Nanobody variants against DifB

The target is the DifB protein from Pseudomonadota: MSATVKLKHALAKELRKAALAFPETVEDFPWGHNAFKVAGKKAFLFMGEDEKGGWSASMKLPFRNDEALAVKGAQRTEYGLGRAGWITFRFTAKAKPPMPKLIDYLDESWRAVAPKKLSAAFAPPAVPKRRKAT

The starting nanobody, numbered sequentially along its chain: EVQLQESGGGLVQAGGSLRLSCAASGRTSSIAAMGWFRQAPGKEREFVAEIEWSGGRTYYADSVKGRFTISRDNAKNTVYLQMNSLKPEDTAVYYCAAINPLFPGESYWGQGTQVTVSS

Predicted structure:
């Protein structure tokens, strides 16, 4: 079997598609899961699925860390990465997370790790404005 | 599929210094972060320091901040822990870990290296 991992969940695929749209993004497969790296080596998104059809994503949110914790299924990433502003989102198979918000967060994560010259040349993707979660 | 080997532990007087090393081999291109943890007799393993694998930010437990420095040599796939101003309460087995940010239970661990700080 190839080392590649295909995500099965439709919403995980949607987030993966958004991640791959960022400049100089390469996918890698640590621990049998998915990682998305910019400029050769800096990951801005980790994703994985469990055997019950749930899925998880971890990303770096230095500015909207506290806001992101209000999303159902969000927690600080464990250990030092959590102190660095990384958030892990855990979703059950039937969960309906706010995908426009997650994609907006993904832009923050990419910009937090990308070289400044690269990110300054790239306009953010269009993302609908979000209300506070109810 | 990642192997970790710690070295540099030993006996040192209080106020002294030690430098721990952790060499990573195997599929190291997939490591998100590496860290150091320690376990004293009768206590739970506790976080000490962590560095983002890509040479990114470093993070420390409050008990070691200002005294310990974690660093990385990308060419050698090696992470270091410089331990200064050592205290008897730093006595523990020190473990290197390659952290899985999604599923921490899937992290890789070394066998540990003993650090003993005499009073």

All structures and outcomes here are computed predictions, and no affinity has been measured.

1. The first variant combines Ala98→Ser and Leu102→Lys, both in CDR3. Ala98 only grazes the target's Trp31, while Leu102 lies against the target's His33, Phe46, Met47, Ser56 and Ala57 and hydrogen-bonds through its backbone to Arg90. Predicted binding is far weaker than for the starting design, which remains the parent. The model cannot place the variant reliably. Putting a charge on a largely nonpolar patch is a likely cause, but the two replacements are not separated.

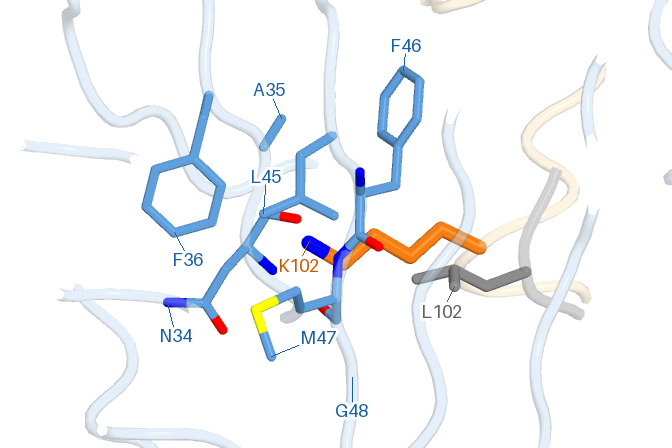
Leu102→Lys, laid onto the parent's pose near the target's Phe46 and Met47, with the old side chain gray, the new one orange and target residues blue. Here and below, any dashes link polar atoms that lie close in one sampled model; the text goes by what most predictions agree on, which may be fewer bonds.

2. Ser30→Trp in CDR1 comes with Tyr108→Trp in CDR3. The serine touches the target's Pro30, and the tyrosine rests on the target's Trp31. Computed binding goes up, and this variant becomes the parent. The binder's Trp30 spreads over the target's Val26, Glu27, Asp28, Pro30, Ala35, Phe36 and Lys37, and its Trp108 reaches both Pro30 and Trp31. The binder's Ser54 also gains a hydrogen bond to the target's Lys60. More buried surface may explain the gain, though neither tryptophan can be credited alone.

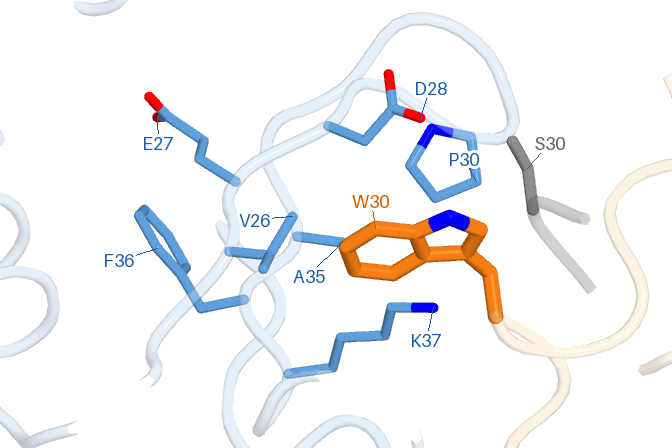
Ser30→Trp beside the target's Asp28, Pro30, Phe36 and Lys37.

3. Ser107→Ala removes a hydroxyl from a CDR3 residue at the fringe of the target's Trp31. The variant ranks higher, and Ala107 is carried forward. The alanine is just as marginal a contact, so its own interactions do not explain the result. Elsewhere, the binder's Glu52 now meets the target's Leu81, and the binder's Tyr59 trades the target's Ala84 for Tyr79, which may reflect a small shift in how the nanobody sits.

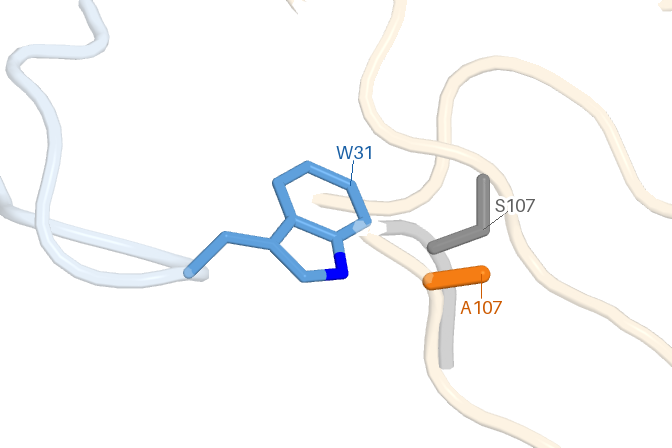
Ser107→Ala next to the target's Trp31.

4. Trp108→Tyr restores the original residue where the tryptophan covers the target's Pro30 and Trp31. Predicted binding is essentially unchanged, so the parent keeps Trp108. Tyrosine gives up Pro30 but stays on Trp31 and hydrogen-bonds to its backbone, and the backbone of the binder's Ala98 also bonds to Trp31. Either aromatic side chain seems to serve, with polar contacts perhaps making up for the smaller ring.

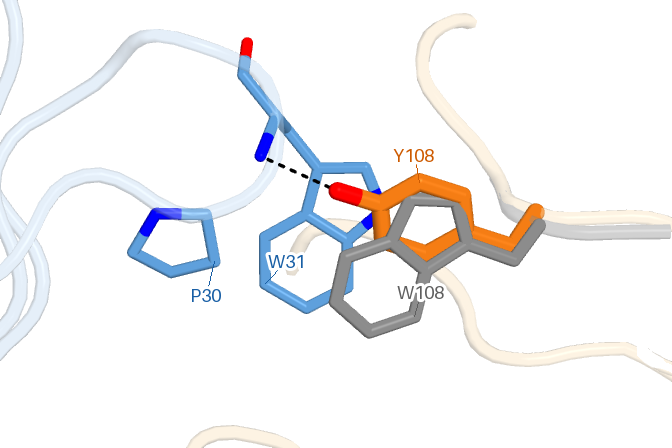
Trp108→Tyr with the target's Pro30 and Trp31.

5. Ser29→Asp in CDR1 is paired with Trp108→Tyr. Ser29 sits just within reach of the target's Lys37, Lys41, Lys42 and Ala43, and Trp108 lies over the target's Pro30 and Trp31. The variant ranks about level with the parent and is not kept. Asp29 forms a salt bridge with Lys37, and Tyr108 again bonds to the Trp31 backbone. Since the tyrosine alone is neutral, the salt bridge appears to add little, perhaps because pairing exposed charges barely repays the loss of their water.

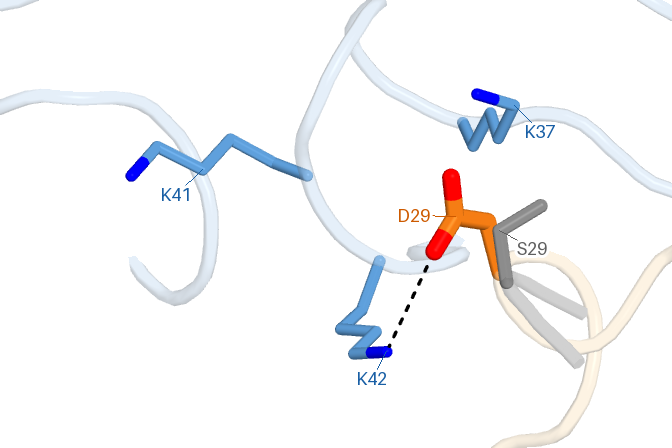
Ser29→Asp near the target's Lys37, Lys41 and Lys42.

6. Pro101→Gly removes a CDR3 ring that nestles among the target's Trp31, Phe46 and Leu81. By the model, this variant is far less likely to bind, and the parent stays. No dependable arrangement of the complex emerges. Glycine has no side chain to fill the hydrophobic space and allows much more backbone motion than proline, so both the fit and the loop's shape probably suffer.

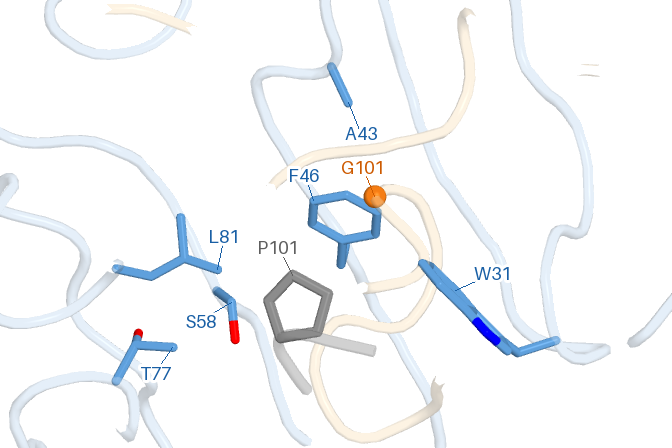
Pro101→Gly, laid onto the parent's pose among the target's Trp31, Phe46 and Leu81.

7. Ala98→Gly takes a methyl group from the base of CDR3, where the alanine makes only faint contact with the target's Trp31. Computed binding goes down, and Ala98 is retained. Glycine has the same faint contact, and the binder's Pro101 even gains a backbone hydrogen bond to the target's Ser58, so the contacts do not account for the drop. The methyl may help support the loop from within the nanobody.

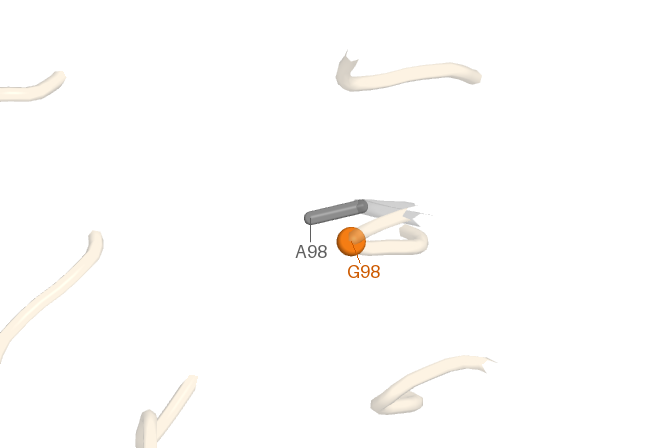
Ala98→Gly, with no target residue close enough to be drawn.

8. Arg57→Ile in CDR2 is combined with Trp108→Tyr. Arg57 lies along the target's helix at Arg83 and Ala84 and hydrogen-bonds to the Arg83 backbone, while Trp108 covers the target's Pro30 and Trp31. Predicted binding is improved, and both replacements pass into the new parent. Ile57 loses the hydrogen bond but still touches both helix residues, and Tyr108 bonds to the Trp31 backbone. Because Trp108→Tyr alone is neutral on the same parent, position 57 is the likelier source of the gain, possibly through removal of a positive charge beside Arg83.

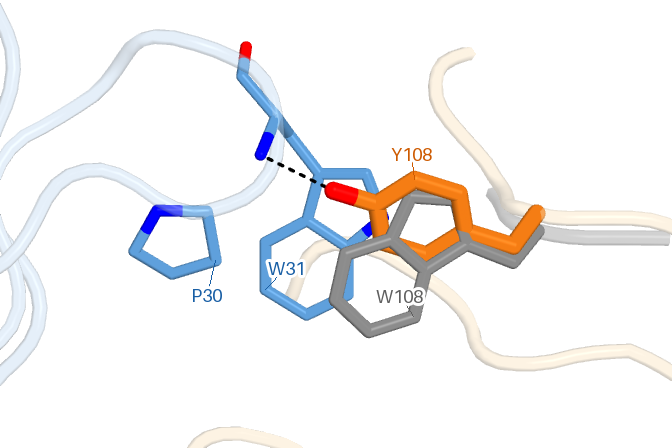
Trp108→Tyr, one of this variant's two replacements, beside the target's Pro30 and Trp31.

9. Pro104→Phe puts an aromatic side chain at a CDR3 position that leans on the target's Glu78. The variant ranks lower and is dropped. Phenylalanine keeps that contact and extends to the target's Thr77, but these polar loop residues offer little to a large hydrophobic ring. Losing proline's restraint on the backbone may also cost something.

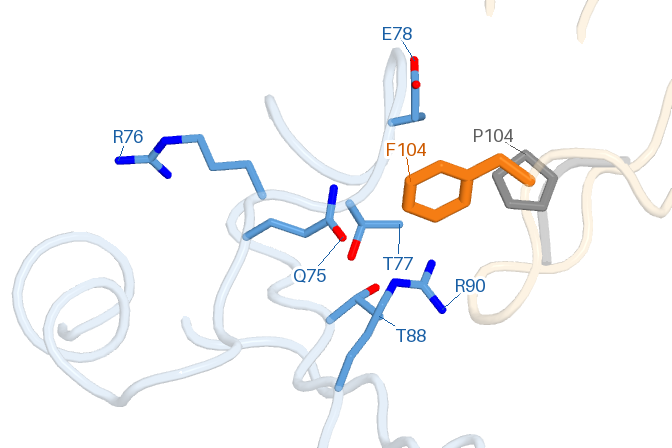
Pro104→Phe near the target's Thr77, Glu78 and Arg90.

10. Tyr108→Leu replaces the ring that rests on the target's Trp31 and hydrogen-bonds to its backbone. Predicted binding is greatly reduced, so Tyr108 stays. Leucine still touches Trp31, but the hydrogen bond is gone, as is the one from the binder's Ala98, and new contacts elsewhere do not compensate. Tryptophan does as well as tyrosine here without that bond, which suggests that a broad aromatic face is what matters most.

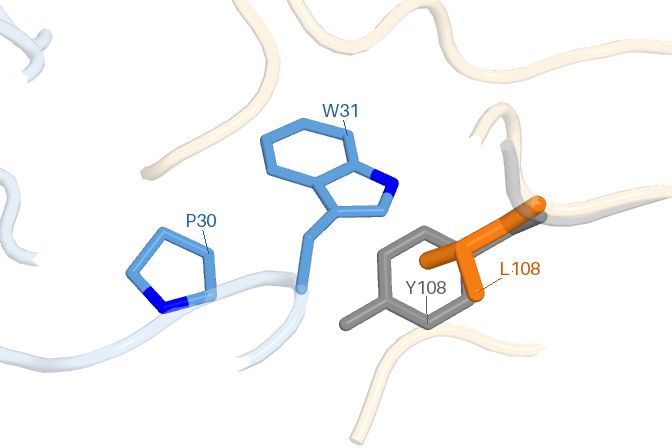
Tyr108→Leu with the target's Pro30 and Trp31.

11. Trp30→Ser returns this CDR1 position to its starting residue, removing a side chain that spans the target's Val26 to Asp28, Pro30, and Ala35 to Lys37. Predicted binding is stronger, and the variant takes over as parent. Ser30 still touches Pro30 and hydrogen-bonds to Asp28 and Lys37. The binder's neighboring Ser29 now bonds to the target's Lys37 and the Gly40 backbone and lies against Lys41. In this parent, small polar residues seem to suit the charged surface better than a bulky ring, even though tryptophan was part of an earlier gain.

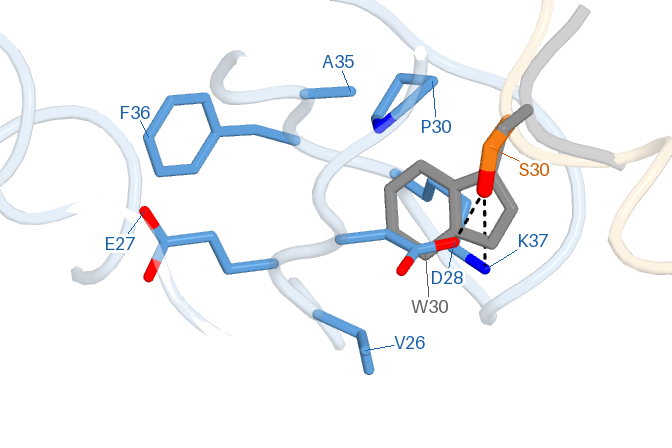
Trp30→Ser beside the target's Asp28, Pro30 and Lys37.

12. Leu102→Trp enlarges the CDR3 residue seated on the target's strands at Phe46, Met47, Ser56, Ala57 and Ser58, with a backbone hydrogen bond to Arg90. Computed binding falls sharply, and the parent is kept. The model finds no convincing way to dock the variant. Tryptophan is hydrophobic too, so the likely problem is size and shape: the site accommodates leucine but apparently not a rigid double ring.

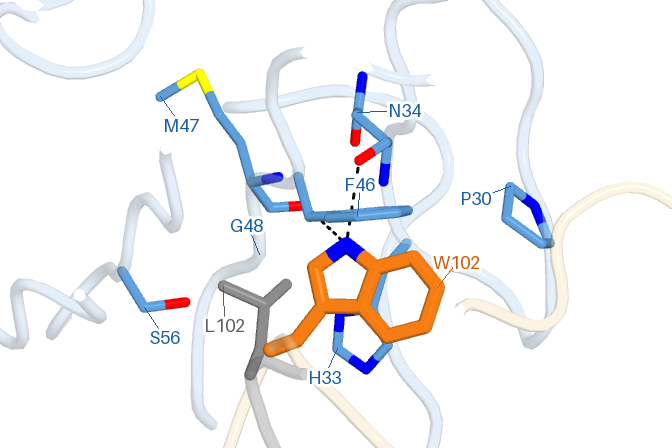
Leu102→Trp among the target's His33, Phe46, Met47 and Ser56.

13. Thr58→Gly in CDR2 accompanies Leu102→Glu. Thr58 only brushes the target's Arg83, whereas Leu102 fills the site around the target's Phe46 and Met47. This variant ranks far lower and is set aside. Its position on the target is too uncertain to read contacts from. Burying a carboxylate in place of leucine would be costly, which fits the result with lysine, although a contribution from Gly58 cannot be excluded.

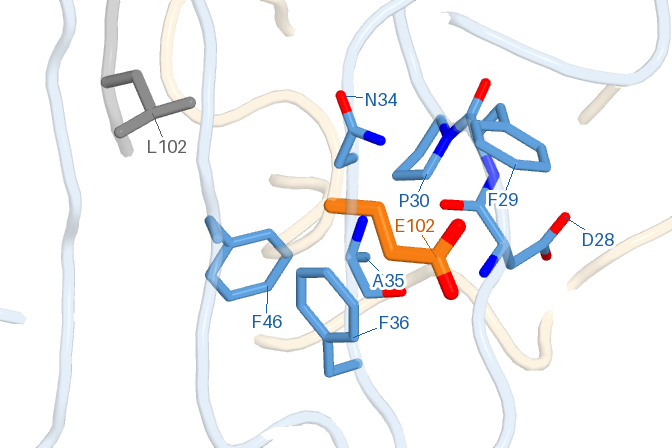
Leu102→Glu, laid onto the parent's pose near the target's Pro30, Phe36 and Phe46.

14. Pro104→Glu and Glu106→Ile change CDR3 together. The proline touches the target's Glu78, and the glutamate hydrogen-bonds to the target's His33. The model rates the variant much less likely to bind, leaving the parent in place. No reliable complex is predicted. Glu104 could loosen the loop and bring like charges together at Glu78, while Ile106 cannot make the side-chain bond to His33. Either or both may be responsible.

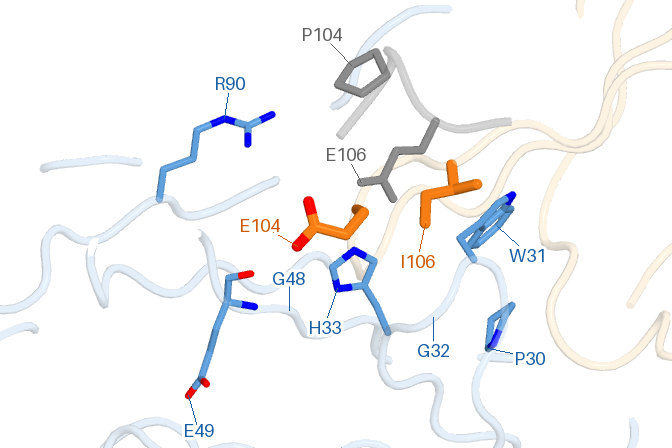
Pro104→Glu and Glu106→Ile, laid onto the parent's pose near the target's Trp31, His33 and Arg90.

15. Arg27→Lys exchanges basic residues in CDR1, where the arginine forms a salt bridge with the target's Asp28. Predicted binding is about the same, and the parent retains Arg27. Lysine makes the same contact and salt bridge, so either positive side chain appears adequate.

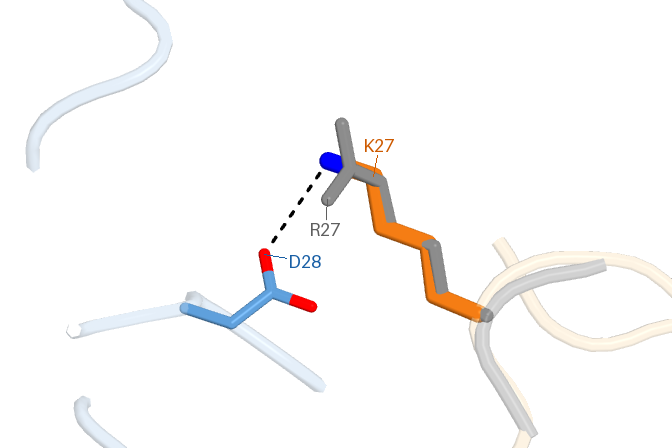
Arg27→Lys facing the target's Asp28.

16. Ile57→Thr puts a smaller, more polar residue where isoleucine meets the target's Arg83 and Ala84. Computed binding hardly moves, and Ile57 stays. Threonine touches the same residues, and the binder's Ile99 picks up the target's Tyr79. Both side chains are uncharged and branch close to the backbone, so these features may count for more than hydrophobicity here.

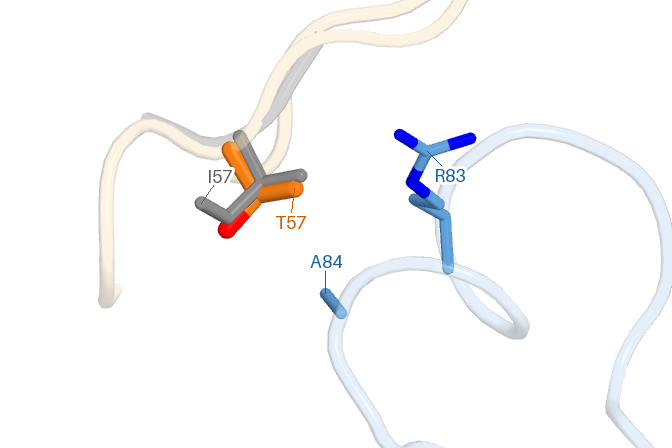
Ile57→Thr against the target's Arg83 and Ala84.

The best design overall is variant 11: EVQLQESGGGLVQAGGSLRLSCAASGRTSSIAAMGWFRQAPGKEREFVAEIEWSGGITYYADSVKGRFTISRDNAKNTVYLQMNSLKPEDTAVYYCAAINPLFPGEAYWGQGTQVTVSS

It ranks far higher than the starting nanobody and has a confidently predicted interface. With positions 30 and 108 back at their original residues, it differs from the start only by Arg57→Ile and Ser107→Ala.

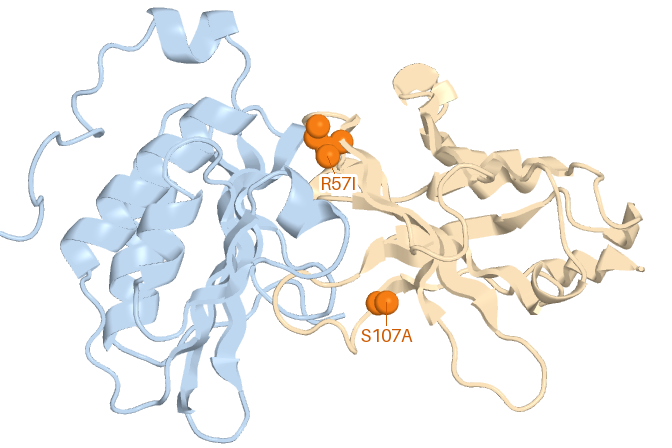
The final complex, with the target pale blue, the binder pale orange and the side chains that differ from the start as orange spheres.

Against DifB, the predictions favor a CDR3 that fits closely around the target's Trp31, Phe46 and Leu81. The binder's Pro101 sits among these residues, Leu102 supplies a medium-sized aliphatic side chain for the neighboring strands, and position 108 needs an aromatic ring, tyrosine or tryptophan, against Trp31. Alanine is preferred to glycine at 98 and to serine at 107. Pro104 is worth keeping, as is Glu106 with its bond to the target's His33, though Glu106 is never changed alone.

Around this core, the model favors small polar residues at binder positions 29 and 30 near the target's Asp28 and Lys37, and accepts either arginine or lysine at 27. A compact uncharged residue suits position 57 beside the target's Arg83. The binder's Glu50 bonds to the backbone of the target's Gly80 and Leu81, and its Glu52 to the target's Lys60 and Trp86, but neither is varied. The changes to avoid, by these predictions, are glycine at 98 or 101, tryptophan and probably any charge at 102, phenylalanine at 104 and leucine at 108.